Antibody contacts around the serine of a carrier domain

The most distinctive residue of this site is a serine, set between an aspartate and a leucine at the start of a helix. The target is a carrier domain-containing protein, and in such domains this motif typically receives the phosphopantetheine arm. The binder is an antibody Fv. All structures and changes in binding described here are predictions, and none has been measured.

Target sequence: MILKEQLISVIYQAIDEVNAVLPPDQQLEKSIHTVLFGESGKLDSLGLVNMIVTTEQKIEENFGIAITLADEKAMSQRNSPFRTVESLAEYIPQLITERQHA

Starting design: VH: EVKLDETGGGLVQPGRPMKLSCVASGFTSPLLIVNWVRQSPEKGLEWVAQILRISIIRETYYSDSVKGRFTISRDDSKSSVYLQMNNLRVEDMGIYYCTGLTRRGFYWGQGTSVTVSS VL: DVVMTQTPLSLPVSLGDQASISCRSSQSVPPTALGDSLRWYLQKPGQSPKVLIYKASNRDSGVPDRFSGSGSGTDFTLKISRVEAEDLGVYFCSQESKSRMTFGGGTKLEIK

Computed backbone of the complex, before any changes:
Amino acid sequence: MILKEQLISVIYQAIDEVNAVLPPDQQLEKSIHTVLFGESGKLDSLGLVNMIVTTEQKIEENFGIAITLADEKAMSQRNSPFRTVESLAEYIPQLITERQHA
Amino acid sequence: EVKLDETGGGLVQPGRPMKLSCVASGFTSPLLIVNWVRQSPEKGLEWVAQILRISIIRETYYSDSVKGRFTISRDDSKSSVYLQMNNLRVEDMGIYYCTGLTRRGFYWGQGTSVTVSS
Amino acid sequence: DVVMTQTPLSLPVSLGDQASISCRSSQSVPPTALGDSLRWYLQKPGQSPKVLIYKASNRDSGVPDRFSGSGSGTDFTLKISRVEAEDLGVYFCSQESKSRMTFGGGTKLEIK
């Protein structure tokens, strides 16, 4: 239903909004390989929270779907869904599918 | 009514361990960041440790004064965050608060008193 | 670490006076999308701290409009336009960055 490319675009909208309040040396690059959080990532704890909340807002604006990215169990995940743009884009459809079947 | 409840404080001798608990209740938005903050007359408010509560993210951070002695952890099935305090020192004495950040705001618990006395 | 320096340490006032409390940081306090990096708190005797101001200038829910926050970068101010008895206690500022918090040393607001 929702394409991965559409989700990557929404995540980039969130990155643009987060970048607007960051110094240039802390800004995120718009790439599927961009590290959001973890060992090479630029976001601190509060920065990650900002990114998550902004992404939730952009998903609702673009698709009319209210989801809570941070509250979901990642029981089958080997790695954090918030490590990169790509991992986040892959996680969101799984979460939406699980919400619809709940 | 949102609530953070600290328990586990009390009197302890120097060098001994103690474990604090923080139980969250009434929150409609998830707690994303939980901290322990302590207060003493000599040092005022002093940040102790932080744990993220974001999916499987388990990142923890510690102040230099407690690193290596204290361990913050979580049990999401019990809506709880813990602080294991080993090798307690007199300078660790104070009121320990847990704090929580949600998308709606920042919250303090009521505190639990830790007395370190020989 | 970012050091937060509050002045004054003690602020005696009469009821109805204006009060002003300063908080200065050793490094610029970065903005965030949530704007929660700089907060002000009031701690009344025997109680835990309570959030008054977040984002340097935004009042938390239920906080009277006589409280106002201002400032950016390294220099921040909390003002109380007309001190009431319920405003007495110790005021703290804090910052959060680099996955750490630091707090000011506190300002005791008391009746002279």

Numbering runs sequentially along each chain, without an antibody numbering scheme. Binder residues are marked heavy or light, and unmarked residues belong to the target. In the starting model, the serine, S45, hydrogen bonds with heavy Q50 and light S99. Heavy CDR-H2 lies against F37, L48, A70 and F82, while light CDR-L1 meets L46, V49, N50 and V53. Each variant is built on, and compared with, the working design, meaning the best one so far.

The heavy I33L + R103L pair is predicted to compromise affinity severely, and the complex cannot be modeled with confidence. Heavy I33, in CDR-H1, rests against S45 and V49, and heavy R103, in CDR-H3, forms a salt bridge with E56. Leucine changes the branching of the first and removes the charge of the second, so either could be responsible.

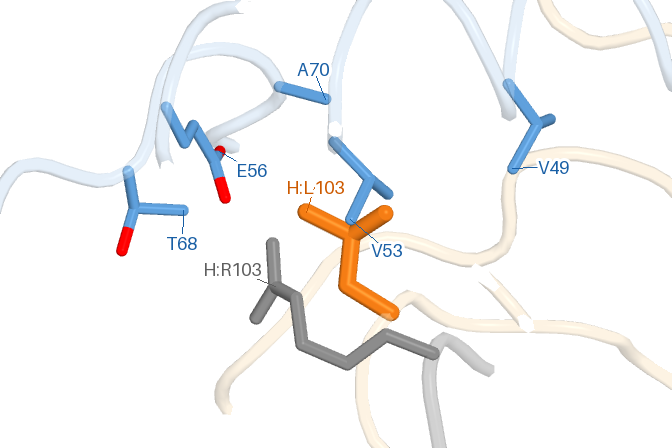
Heavy R103L near target V53, E56 and T68, with the old side chain in gray, the new one in orange and target residues in blue. Throughout, dashed lines are the polar contacts of just the one model drawn; the text counts only contacts that most of the models share.

Variant heavy Q50V + L101Q behaves in the calculation as a much poorer binder, with no reliable placement. Valine cannot make the hydrogen bond that heavy Q50 offers S45, while glutamine brings a polar group to a CDR-H3 position that only grazes the nonpolar L46 and V49. Both are plausible costs.

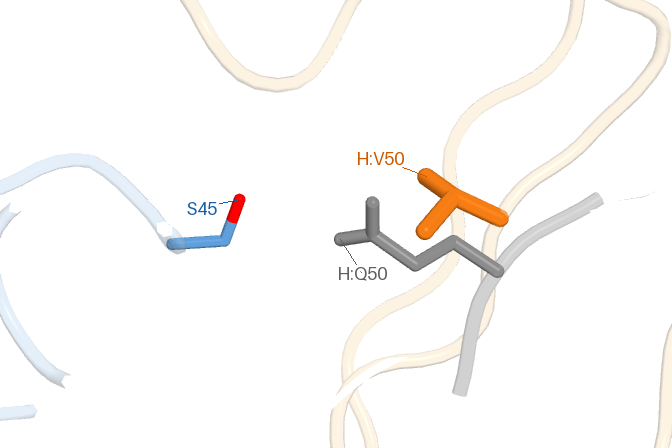
Heavy Q50V beside target S45.

Heavy I33F + L101I leaves the predicted hold on the target far looser, and the pose uncertain. The phenyl ring may crowd S45 and V49, although the altered branching at heavy 101 could also contribute.

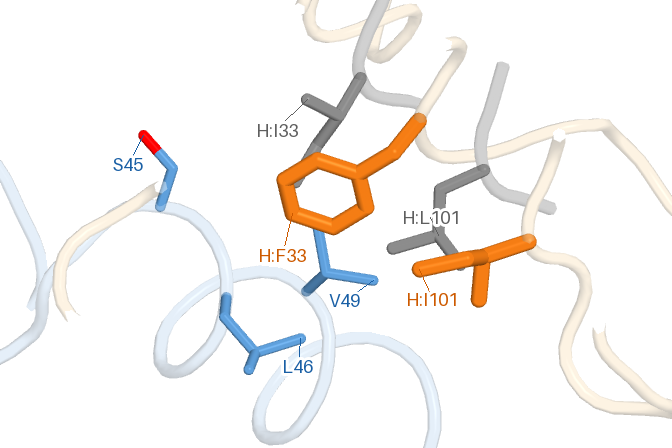
Heavy I33F + L101I with target S45, L46 and V49.

The modeled complex suggests that light T32R does not appreciably change binding. Arginine keeps this CDR-L1 position in contact with L46 and adds a salt bridge to D44. The cost of desolvating the charges and ordering a flexible side chain may cancel the gain. The edit is not retained.

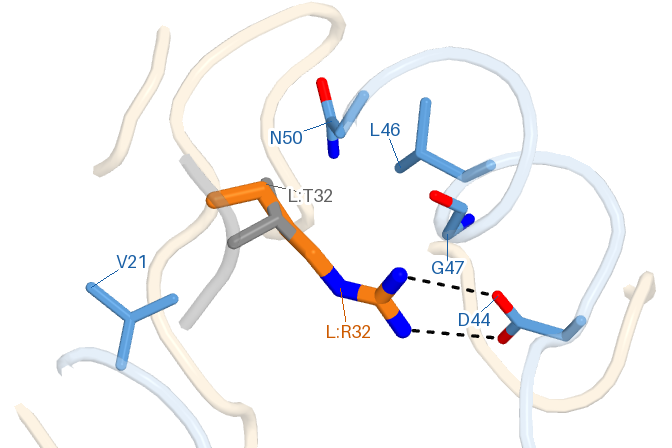
Light T32R with target D44, L46 and N50.

Applied to the working design, heavy L32I + light L34F is expected to disfavor binding. Heavy 32 still lies against V49. Light 34 keeps its contacts with V49 and V53 and its backbone hydrogen bond to N50, and the ring now packs against N50 as well. These contacts do not explain the decline.

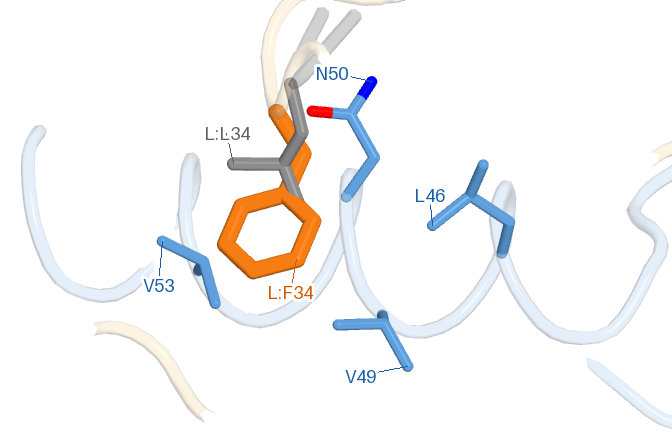
Light L34F with target V49, N50 and V53.

In the computational screen, heavy S55D + light A33G is predicted to weaken binding greatly, leaving no trustworthy pose. Heavy S55 makes a backbone-to-backbone hydrogen bond with A70 and touches F82. Aspartate may be repelled by nearby D71 and E72, while glycine removes the methyl group that light A33 sets against N50 and may loosen the loop.

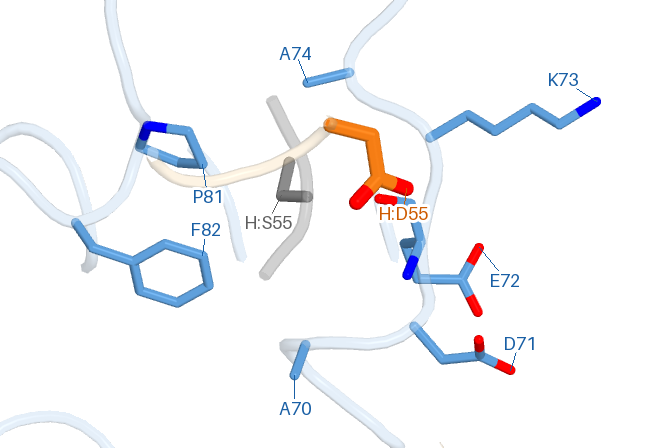
Heavy S55D, laid onto the earlier design's pose, with target A70, D71, E72 and F82.

The heavy L52H + L101I pair sharply lowers predicted affinity, and no dependable binding mode emerges. Heavy L52 sits against F37 and S45, where a polar imidazole may fit less well than leucine. Heavy L101I has now appeared in two unfavorable pairs, however, so the histidine cannot be singled out.

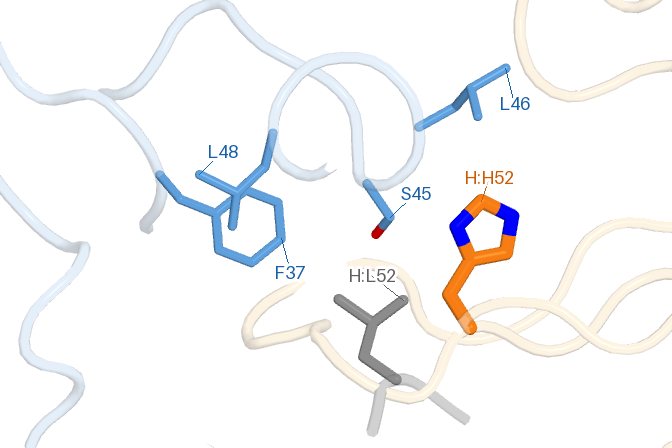
Heavy L52H with target F37, S45 and L48.

Variant heavy I33Y is modeled as a badly compromised binder of uncertain orientation. Here a single edit suffices, which suggests that the space against S45 and V49 cannot take a tyrosine. The earlier phenylalanine and leucine results fit a requirement for the particular shape of isoleucine, although both came with a second edit.

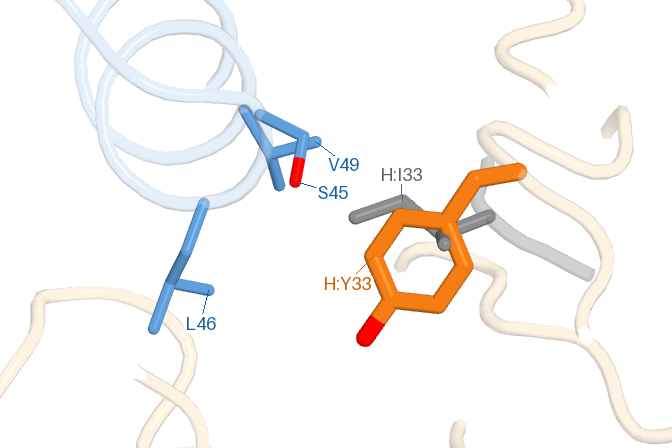
Heavy I33Y with target S45, L46 and V49.

Light K98Y makes the computed grip on the target much weaker, without a convincing pose. Light K98, in CDR-L3, hydrogen bonds to D44 through its backbone, which tyrosine could in principle also do. The ring may disturb the loop, or the positive charge may matter near D44, but the contacts do not settle this. The starting sequence remains the working design.

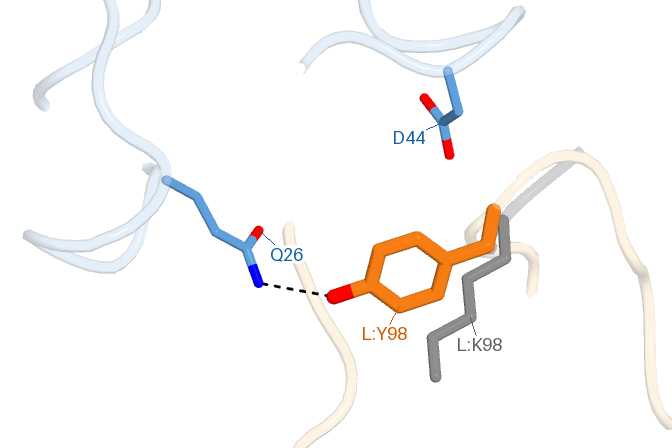
Light K98Y with target Q26 and D44.

Modeling suggests that heavy R53Y tightens binding. The arginine, in CDR-H2, has no steady target contact, whereas tyrosine brushes A70 and K73. Heavy I56 meanwhile loses its contact with N79. So little new contact hardly accounts for the gain, which may come from removing a positive charge near K73 or from steadying the loop. The edit enters the working design.

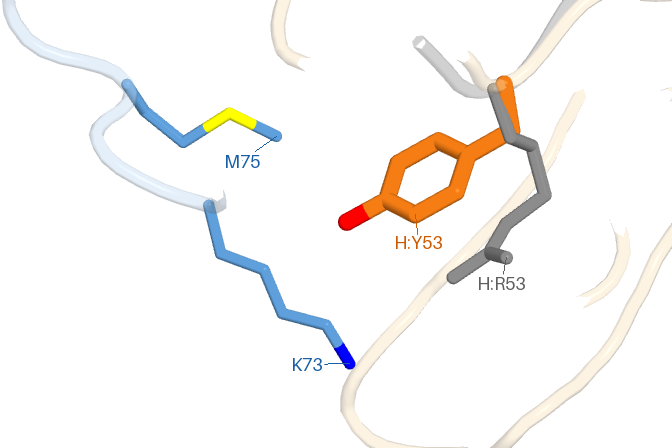
Heavy R53Y with target K73 and M75.

Introduced into this working design, light L34I is predicted to be roughly neutral. Leucine here touches N50 and V53, and isoleucine touches V49 and V53. The helix face apparently accepts either aliphatic shape, and leucine stays.

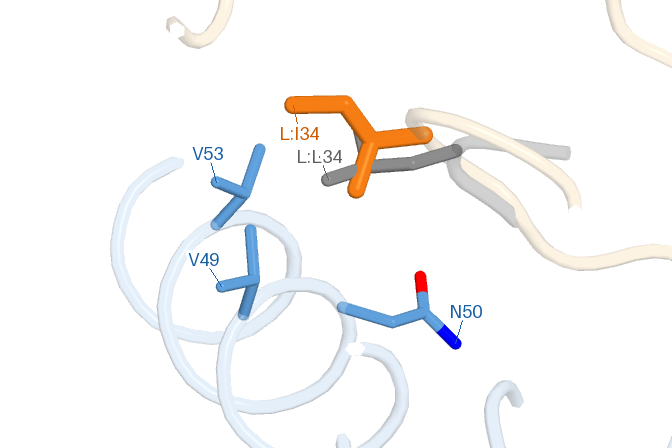
Light L34I with target V49, N50 and V53.

In the screen, light T32Y is predicted to strengthen binding. In the working design the threonine only skims V21 and N50, whereas tyrosine packs against V21, L22, L46, G47 and N50. Light P31 also gains contact with V21 and light L34 regains its backbone hydrogen bond to N50, though heavy I56 loses S80. A broad ring seems to suit this largely nonpolar patch, where G47 has no side chain to obstruct it. The edit is carried forward.

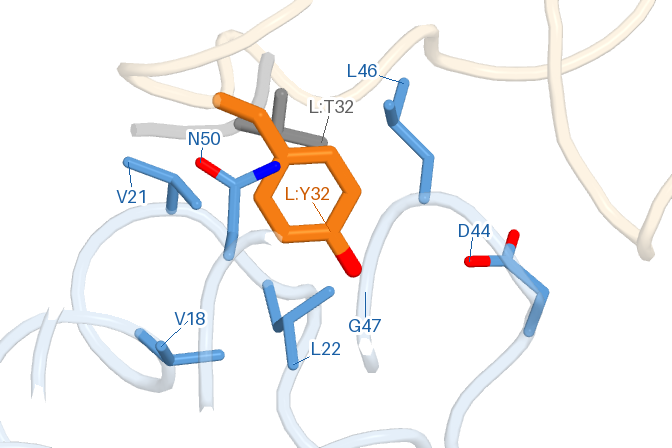
Light T32Y with target V21, L22, L46, G47 and N50.

The light Y32M edit greatly reduces expected affinity. Methionine keeps L46 and N50 but gives up V21, L22 and G47, and heavy I33 loses a contact with L46 present in the working design. Together with the arginine result, this suggests that neither length nor hydrophobicity can replace the flat, rigid ring. Tyrosine stays.

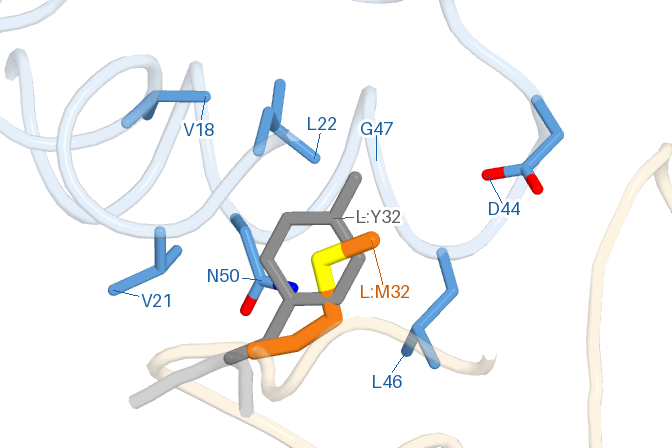
Light Y32M with target V21, L22, L46, G47 and N50.

Variant light A33I + S97N behaves as a weaker binder in the model. Light 33 retains its backbone hydrogen bond to N50, and light 97 still makes only marginal contact with D44. The larger side chains add no interaction, and the contacts leave the loss unexplained. Neither edit is kept.

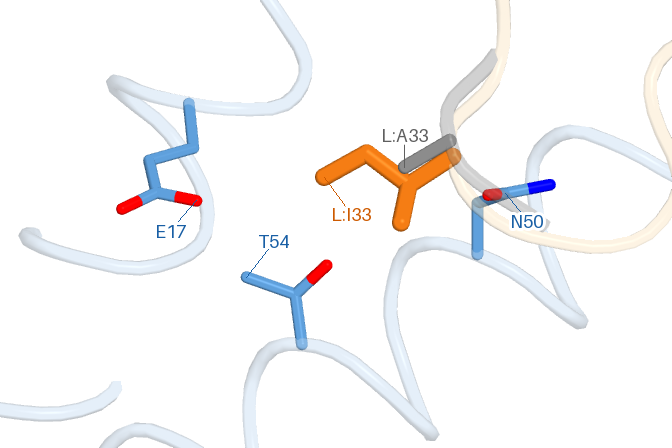
Light A33I with target E17, N50 and T54.

Heavy P30S + I57L leaves the predicted hold on the target tighter. Heavy 30 goes from packing against D71 to scarcely reaching it, while heavy 57 stays against F37 and F82. Heavy Y53 gains a backbone hydrogen bond to K73, and heavy I33 loses its contact with L46. Serine may relax CDR-H1, or leucine may fit the two phenyl rings better, but neither is tested alone. Both are adopted.

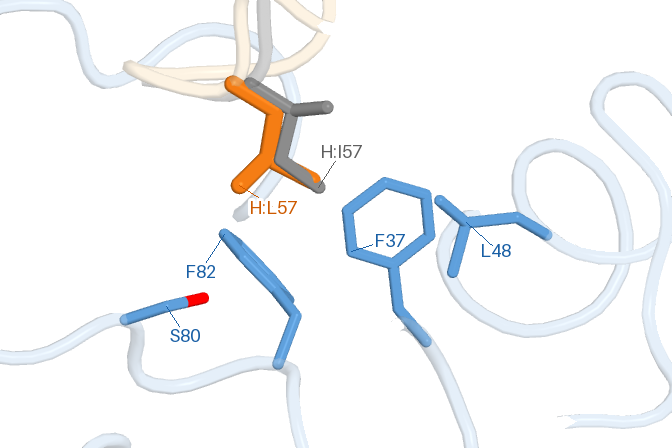
Heavy I57L with target F37, L48 and F82.

The best design overall thus carries heavy P30S + R53Y + I57L and light T32Y. It is predicted to bind far better than the start, with a confidently modeled interface.

Final design: VH: EVKLDETGGGLVQPGRPMKLSCVASGFTSSLLIVNWVRQSPEKGLEWVAQILYISILRETYYSDSVKGRFTISRDDSKSSVYLQMNNLRVEDMGIYYCTGLTRRGFYWGQGTSVTVSS VL: DVVMTQTPLSLPVSLGDQASISCRSSQSVPPYALGDSLRWYLQKPGQSPKVLIYKASNRDSGVPDRFSGSGSGTDFTLKISRVEAEDLGVYFCSQESKSRMTFGGGTKLEIK

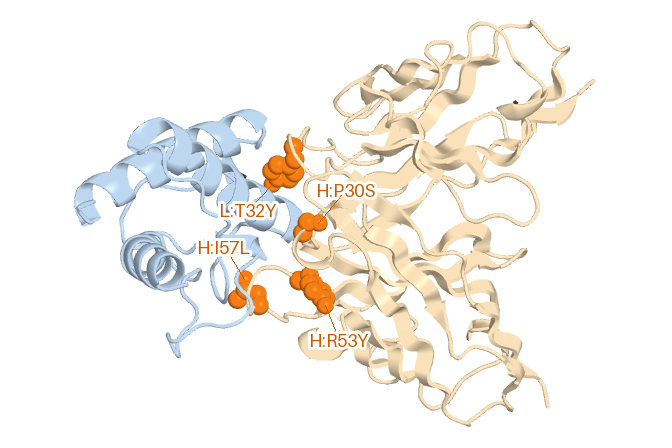
The whole final complex, with the target in pale blue, the binder in pale orange and side chains that differ from the start as orange spheres.

The predictions favor a binder that surrounds S45 with hydrogen bonds from heavy Q50 and light S99 and close aliphatic packing from heavy I33 and L52. The clearest side-chain preference is for tyrosine at light 32, covering V21, L22, L46, G47 and N50. Tyrosine is also favored over arginine at heavy 53, beside K73. The best model places aliphatic residues at heavy 32 and 54 and light 34 along L48, V49 and V53, and leucine at heavy 57 against F37 and F82. It also keeps a small heavy S55 bonded to the A70 backbone, light K98 at D44, and heavy R103 paired with E56 and D71.

The predictions argue most directly against tyrosine at heavy 33 or light 98, and against exchanging the light 32 ring for methionine. Paired edits suggest, less firmly, avoiding an acid at heavy 55, histidine at heavy 52, changes to heavy L101 or light A33, and loss of the polar groups at heavy 50 and 103.